The target was a DUF433 domain-containing protein from Cyanobacteriota, possibly a single domain of it: MTTAVDIGTLIVRTPGTCGGRPRIAETRITVENIAIDFNAGLTPEQIIDEKPHLTLAQIYGALAYYYANKDQIDADIAAENAEWERLEAEYMVGKVS

The starting binder was a 123-residue nanobody (VHH): QVQLQESGGGLVQPGGSLRLSCAASGKTSGLFSDNWVRQAPGEGREWVSSIKNYGGSTYYADSVKGRFTIARDNVKNTLYLLMDSLKSDDTAVYYCARLVFIISGDLTIEYSWGQGTQVTVSS

Structure prediction before any mutation:
């Protein structure tokens, strides 16, 4: 007997797990990680090639969550990237100089 | 941990061109940058170029601006460096490196290095 999947259960937030960021249920893969891959030009099928423990339903669920919360998730990614840019100049240059 | 393997090095005449590749085995989630770093004989390592997976921003050392182009094929998980107008002082071992920006409570940076590929520019 096939039971329909409740799409609302595919993405969860758990305090203390991944900083409370939205993630694919039962994994440590955040919606943010999927959005970064997708915006870098990977299709959901190509993302699965690199994360074979995931299903397409999970990837599309993460993308749906991303687009429903796009302004906030984009802002979070940009803030993390800005902090990383501060650190990268010190880290790579210091390591290679 | 991702494994990185460079290829495409060789001997080239001044003014020539060469394309380096860096194949990554394993996929990195989240924000990362791929980098080229070179080391000439008897010298320290010199950062050459970087590309970020977010936004695709590219960065170049002044010594290579206008001559080198960094690119990344996200599907093949492969980093490239197209080197044009090569000079004798570009002779070095070229390494690729991946820096991963990890958020799991505390911010951390994790990195991996390849083994290097030799580029020799001489007449």
């Amino acid at each position: 007997m096939t039971t329909a999947v409740d799409i609302g259960t595919l993405i969860v937030r758990t305090p203390g797990t991944c900083g409370g960021r939205p993630r694919i249920a039962e994994t440590r893969i955040t919606v943010e990680n999927i959005a970064i891959d997708f915006n870098a030009g990977l299709t959901p099928e190509q993302i699965i090639d690199e994360k074979p423990h995931l299903t397409l339903a999970q990837i599309y669920g993460a993308l749906a969550y991303y687009y429903a919360n796009k302004d906030q998730i984009d802002a979070d990614i940009a803030a993390e990237n800005a902090e990383w840019e501060r650190l990268e100049a010190e880290y790579m240059v210091g390591k290679v100089s | 941990q991702v494994q990185l393997q460079e290829s495409g090095g060789g001997l080239v005449q001044p003014g020539g061109s060469l394309r380096l590749s860096c194949a990554a085995s394993g996929k990195t989630s989240g924000l990362f940058s791929d980098n080229w770093v070179r080391q000439a004989p008897g010298e320290g390592r010199e950062w050459v170029s970087s590309i970020k997976n977010y936004g695709g921003s590219t960065y170049y050392a002044d010594s290579v601006k206008g001559r080198f182009t960094i690119a990344r094929d996200n599907v093949k998980n492969t980093l490239y460096l197209l080197m044009d107008s090569l000079k004798s002082d570009d002779t070095a071992v070229y390494y690729c490196a991946r820096l991963v920006f990890i958020i799991s409570g505390d911010l951390t940076i994790e990195y991996s290095w390849g083994q290097g590929t030799q580029v020799t520019v001489s007449s």

The site was largely helical. One stretch of the target, from I77 to M92, mixed acidic residues (E80, E83, E85, E88) with hydrophobic ones such as W84, L87 and Y91, and met all three of the nanobody's CDR loops. CDR1 also reached a second target patch around N33, I36, E50 and K51. Residues are numbered sequentially along each chain, not by an antibody scheme. None of these binders was made or assayed, so all structures and effects on binding are predictions.

## Mutant 1: S29F

In the starting design, the first parent, S29 of CDR1 lay against target N33 and hydrogen-bonded to target K51. With phenylalanine there, the modelled interface deteriorated sharply. The mutant could not be placed reliably on the target, so no contacts were available to explain the result.

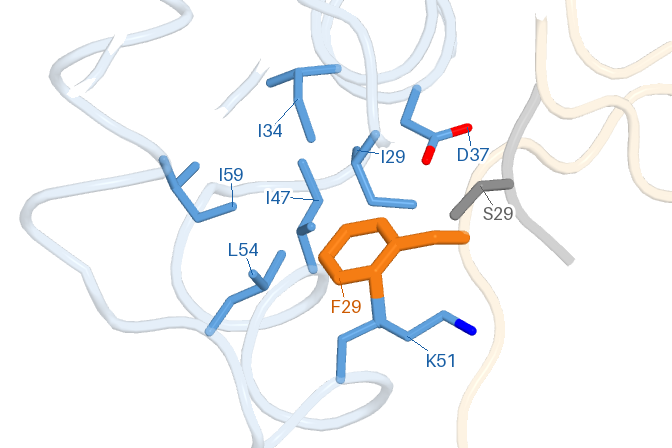
S29F among target I29, I47, K51 and L54, with the old side chain in gray, the new one in orange and target residues in blue. Dashes in these pictures mark polar contacts in a single prediction; the text follows the consensus of the predictions, so the two can differ.

## Mutant 2: K27F

Phenylalanine replaced K27, a CDR1 residue that rested on target E50. The modelled interface was essentially unchanged, and the parent stayed. F27 leaned on the same glutamate, suggesting that a ring could stand in for the lysine's aliphatic stem. Framework N74 lost its hydrogen bond to the backbone of target A40.

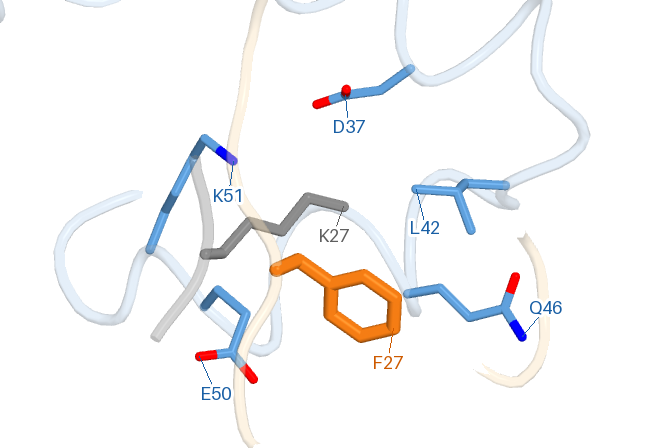
K27F beside target D37, E50 and K51.

## Mutant 3: S104D

S104 in CDR3, which had no lasting contact with the target, became aspartate. This made little difference to the modelled interface and was not kept. D104 formed a salt bridge with target R28 and a hydrogen bond to the backbone of target C18, but these may only have repaid the cost of stripping water from the charges.

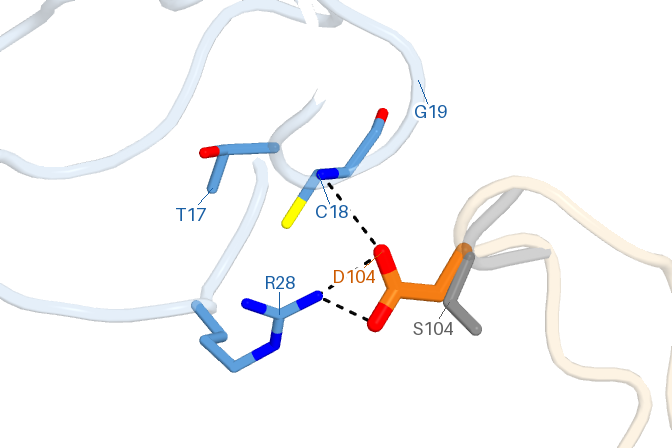
S104D near target T17, C18, G19 and R28.

## Mutant 4: F32M

F32 in CDR1 only grazed target W84. Exchanging it for methionine left the modelled interface about level, and the parent was retained. M32 found no stable partner, and binder I109 came away from target L87. Position 32 seemed to contribute little directly.

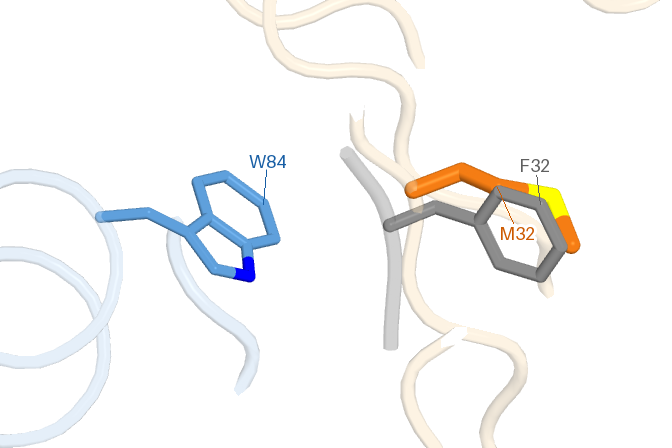
F32M next to target W84.

## Mutant 5: L31F and Y111E

These mutations altered L31 of CDR1, nestled among target I36, E80, N81 and W84, and Y111 of CDR3, which brushed target Y91. The modelled interface neither improved nor deteriorated appreciably, and the pair was dropped.

F31 kept the leucine's partners and added target I77, while E111 hydrogen-bonded to target Y91 and formed a salt bridge with target K95. Binder L107 gained target L87, and binder F101 lost target E80. The mutations may each have been neutral, or may have cancelled out.

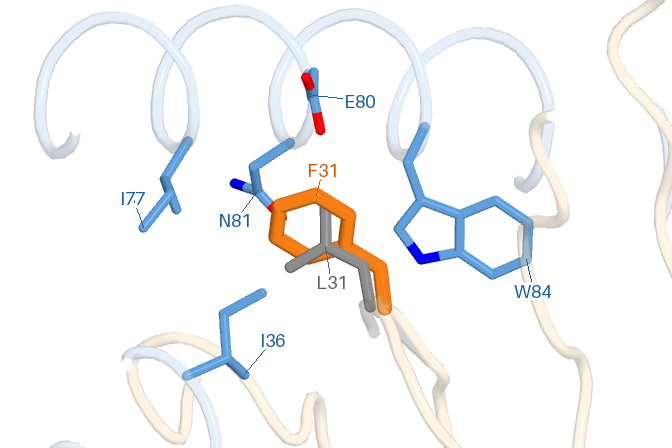
L31F among target I36, I77, E80, N81 and W84.

## Mutant 6: G30Q and I103E

G30 of CDR1, in faint contact with target N33 and I36, became glutamine, and I103 of CDR3, lying against target R21 and E80, became glutamate. A severe deterioration of the modelled interface followed, with no dependable binding pose. Glutamine may not have fitted where glycine did, or glutamate may have been repelled by target E80, but the effects could not be separated.

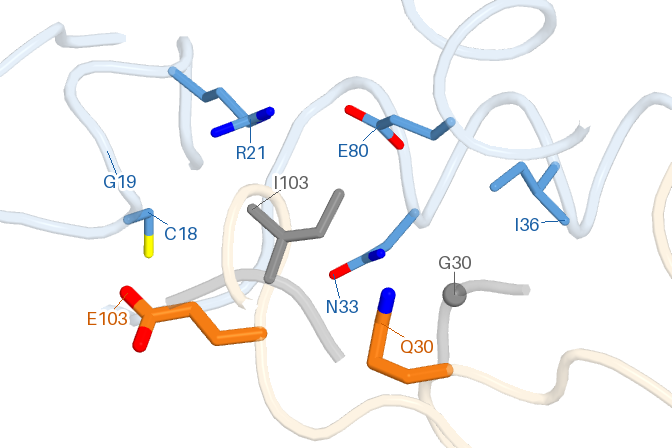
G30Q and I103E laid onto the parent's pose, with target R21, N33, I36 and E80.

## Mutant 7: I103R

Here binder I103, the neighbour of target R21 and E80, changed alone to arginine. The modelled interface improved, and this mutant became the parent. R103 made salt bridges with target E80 and E83. Pairing with these acids probably outweighed the penalty of bringing a positive charge close to target R21.

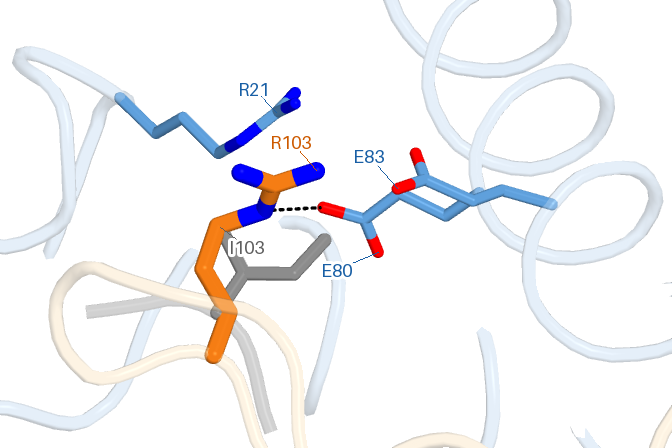
I103R with target R21, E80 and E83.

## Mutant 8: K52N

K52 in CDR2 lay along target W84 and E85 and formed salt bridges with E85 and E88. When it was shortened to asparagine, the modelled interface deteriorated greatly. No trustworthy placement emerged, plausibly because asparagine had neither the reach nor the charge to hold the two glutamates.

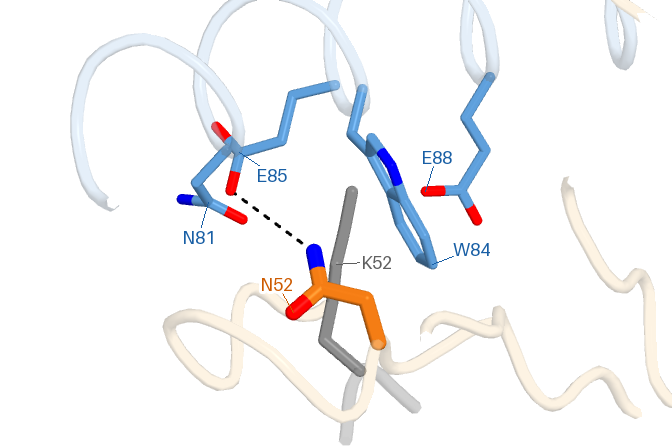
K52N with target N81, W84, E85 and E88.

## Mutant 9: S104D and Y111D

Two CDR3 residues became aspartate. S104 had no regular partner, while Y111 in this parent touched target Y91 and K95 and hydrogen-bonded to the latter. Together the mutations improved the modelled interface, and both were carried forward.

D111 sat against target Y91, hydrogen-bonded to it and made a salt bridge with target K95, whereas D104 made no persistent contact. That pointed to position 111, as did the neutral result of S104D earlier. However, Y111D was never tried alone, and similar contacts from E111 had brought no net gain in mutant 5.

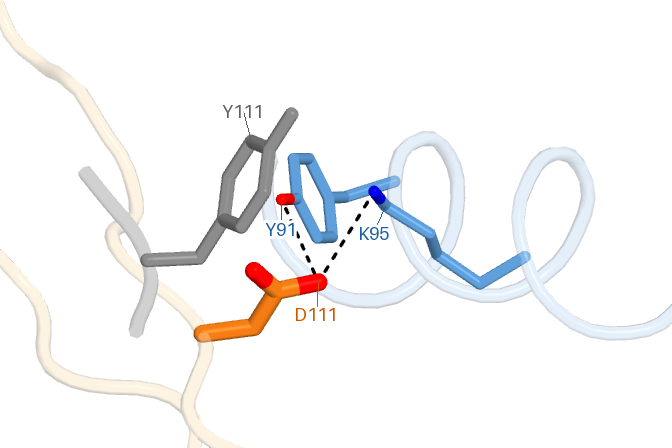
Y111D beside target Y91 and K95.

## Mutant 10: S33F

S33 of CDR1, which touched target W84 and hydrogen-bonded to target E88, was enlarged to phenylalanine. The modelled interface deteriorated, so serine stayed. The ring spread over target W84, E85 and E88 but could not supply the hydrogen bond, and among several nearby changes binder K52 lost its salt bridge to E88. Bulk here probably disturbed the polar network around that glutamate.

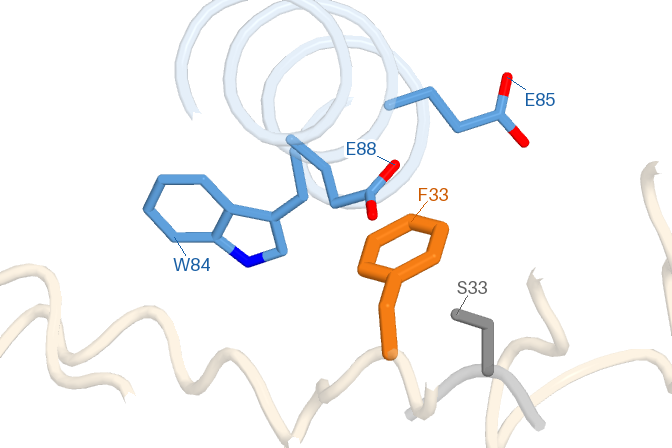
S33F with target W84, E85 and E88.

## Mutant 11: S29F

S29F was tried again, now on a parent carrying I103R, S104D and Y111D, in which the serine hydrogen-bonded to target K51. The modelled interface improved greatly, making this the new parent.

F29 settled against target I29, N33, I47 and L54, although binder F101 lost touch with target E80. Burying a ring in this mostly hydrophobic patch was the likely benefit. The contacts did not explain the contrast with mutant 1; perhaps the altered CDR3 steadied the pose enough for the ring to seat.

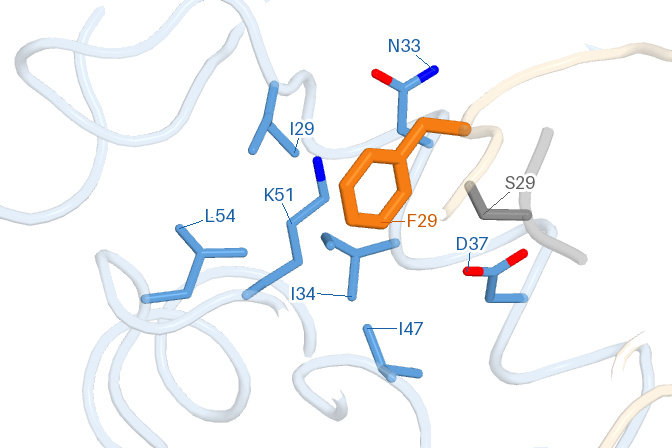
S29F among target I29, N33, I47 and L54.

## Mutant 12: K27Y and F101L

Tyrosine replaced binder K27, which now made a salt bridge with target D37 and touched target K51. Leucine replaced F101 of CDR3, which rested on target W84 and L87. The pair caused the modelled interface to deteriorate and was set aside.

Y27 lay against target E50 and K51, L101 met target E80 and W84, and binder F29 slipped off target I47 and L54. The lost salt bridge, the smaller side chain at 101 or the loosened F29 could each have contributed.

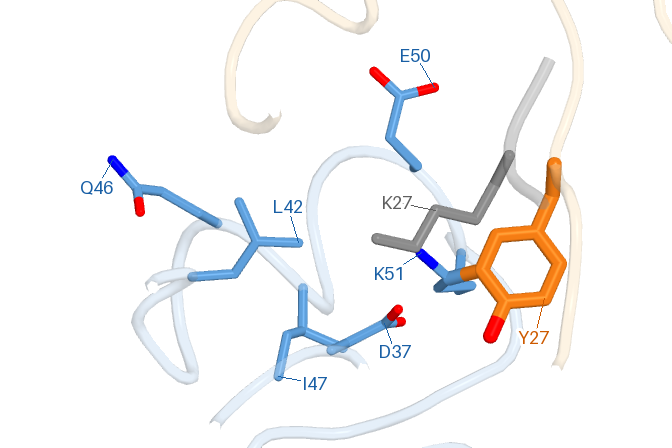
K27Y near target D37, I47, E50 and K51.

## Mutant 13: L31D

Aspartate took the place of binder L31, between target I36, E80, N81 and W84. The modelled interface deteriorated badly. D31 retained only W84, and the pose shifted, separating binder K27 from target D37 and K51, and binder F29 from target I29. A carboxylate was probably ill suited to a partly hydrophobic pocket bordered by a glutamate.

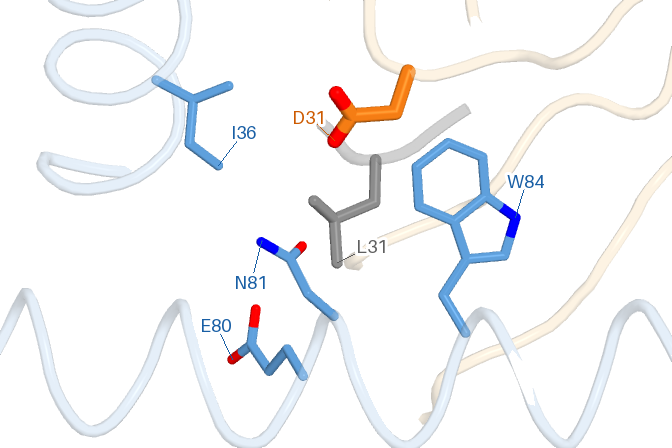
L31D with target I36, E80, N81 and W84.

## Mutant 14: Y54N

Y54 in CDR2, whose ring lay on target I77 and N81, became asparagine. The result was a large deterioration of the modelled interface. N54 hydrogen-bonded to N81 but no longer reached I77. Farther away, binder K27 lost its salt bridge with target D37, and framework W47 left target M92. A small polar group apparently could not replace the ring's broad surface.

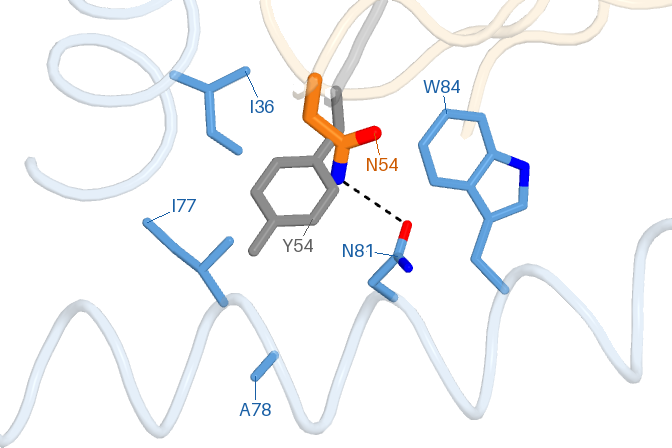
Y54N near target I36, I77, N81 and W84.

## Mutant 15: R103W

Binder R103, salt-bridged to target E80 and close to the like charge of target R21, was exchanged for tryptophan. The modelled interface held steady, and arginine remained in the parent. W103 lay against both residues and made a backbone hydrogen bond to R21. Broader packing and relief from repulsion may have offset the lost salt bridge.

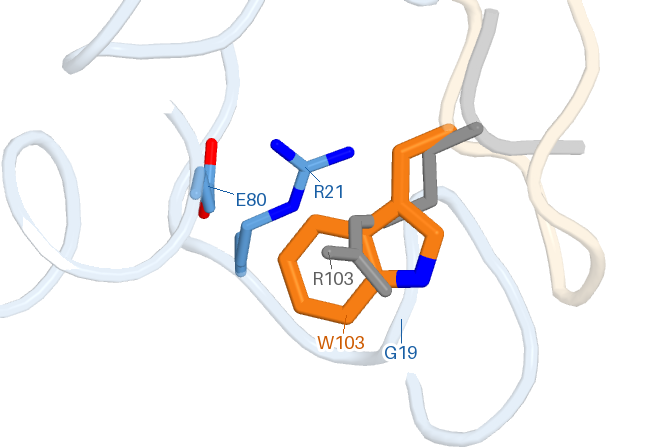
R103W beside target G19, R21 and E80.

## Mutant 16: L107Y

L107 of CDR3, in contact with target E83, became tyrosine. Little changed in the quality of the modelled interface, and the mutation was not adopted. Y107 reached target L87 as well as E83, but binder F29 lost target L54 and binder I109 lost target E88, so gains and losses may have balanced.

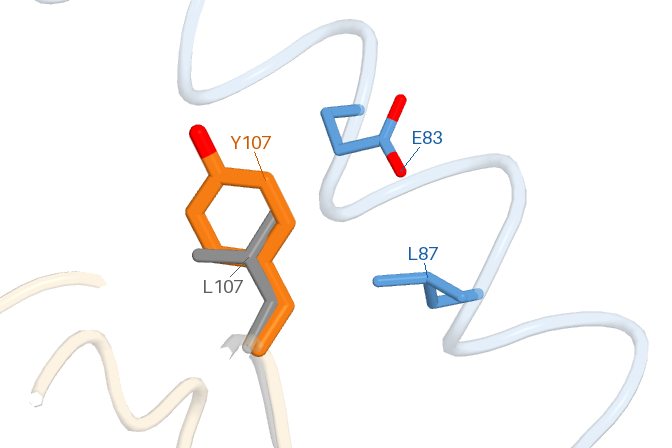
L107Y with target E83 and L87.

## The final design and what the target favored

The best design was mutant 11, carrying S29F, I103R, S104D and Y111D: QVQLQESGGGLVQPGGSLRLSCAASGKTFGLFSDNWVRQAPGEGREWVSSIKNYGGSTYYADSVKGRFTIARDNVKNTLYLLMDSLKSDDTAVYYCARLVFIRDGDLTIEDSWGQGTQVTVSS

Its modelled interface was greatly improved over the start and was predicted with confidence.

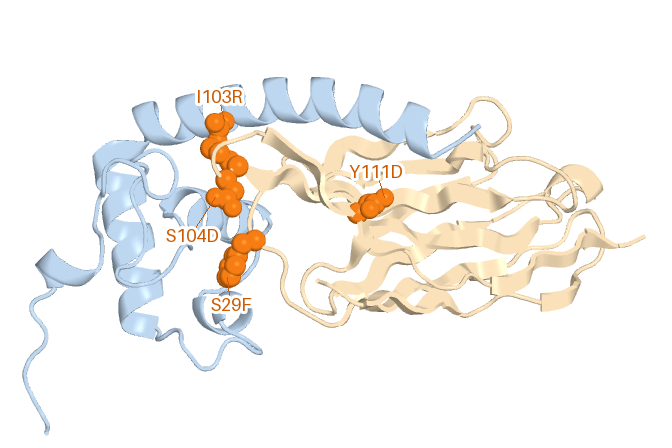
The whole final complex, with the target in pale blue, the binder in pale orange and side chains that differ from the start as orange spheres.

The predictions favored hydrophobic anchors in CDR1 and CDR2: leucine or phenylalanine at binder position 31 between target I36 and W84, tyrosine at 54 on target I77, and phenylalanine at 29 against target I29, I47 and L54. The last helped only once the CDR3 mutations were present. Binder L99, F101 and I109 covered the target's hydrophobic surface from W84 to M92, though none was varied alone.

Around these anchors, the models preferred complementary polar groups: lysine at binder position 52 for target E85 and E88, a small hydrogen-bonding serine at 33, and probably aspartate at 111 for target Y91 and K95. Position 103 did about equally well with arginine or tryptophan against target E80.

The predictions disfavored a negative charge at binder position 31, a bulky ring at 33, and short neutral replacements at 52 or 54. G30Q with I103E and K27Y with F101L were unfavorable as pairs. Extra contacts from 104 or 107 brought no predicted gain on their own, and appeared to matter less than preserving the anchors and the salt bridges from K52.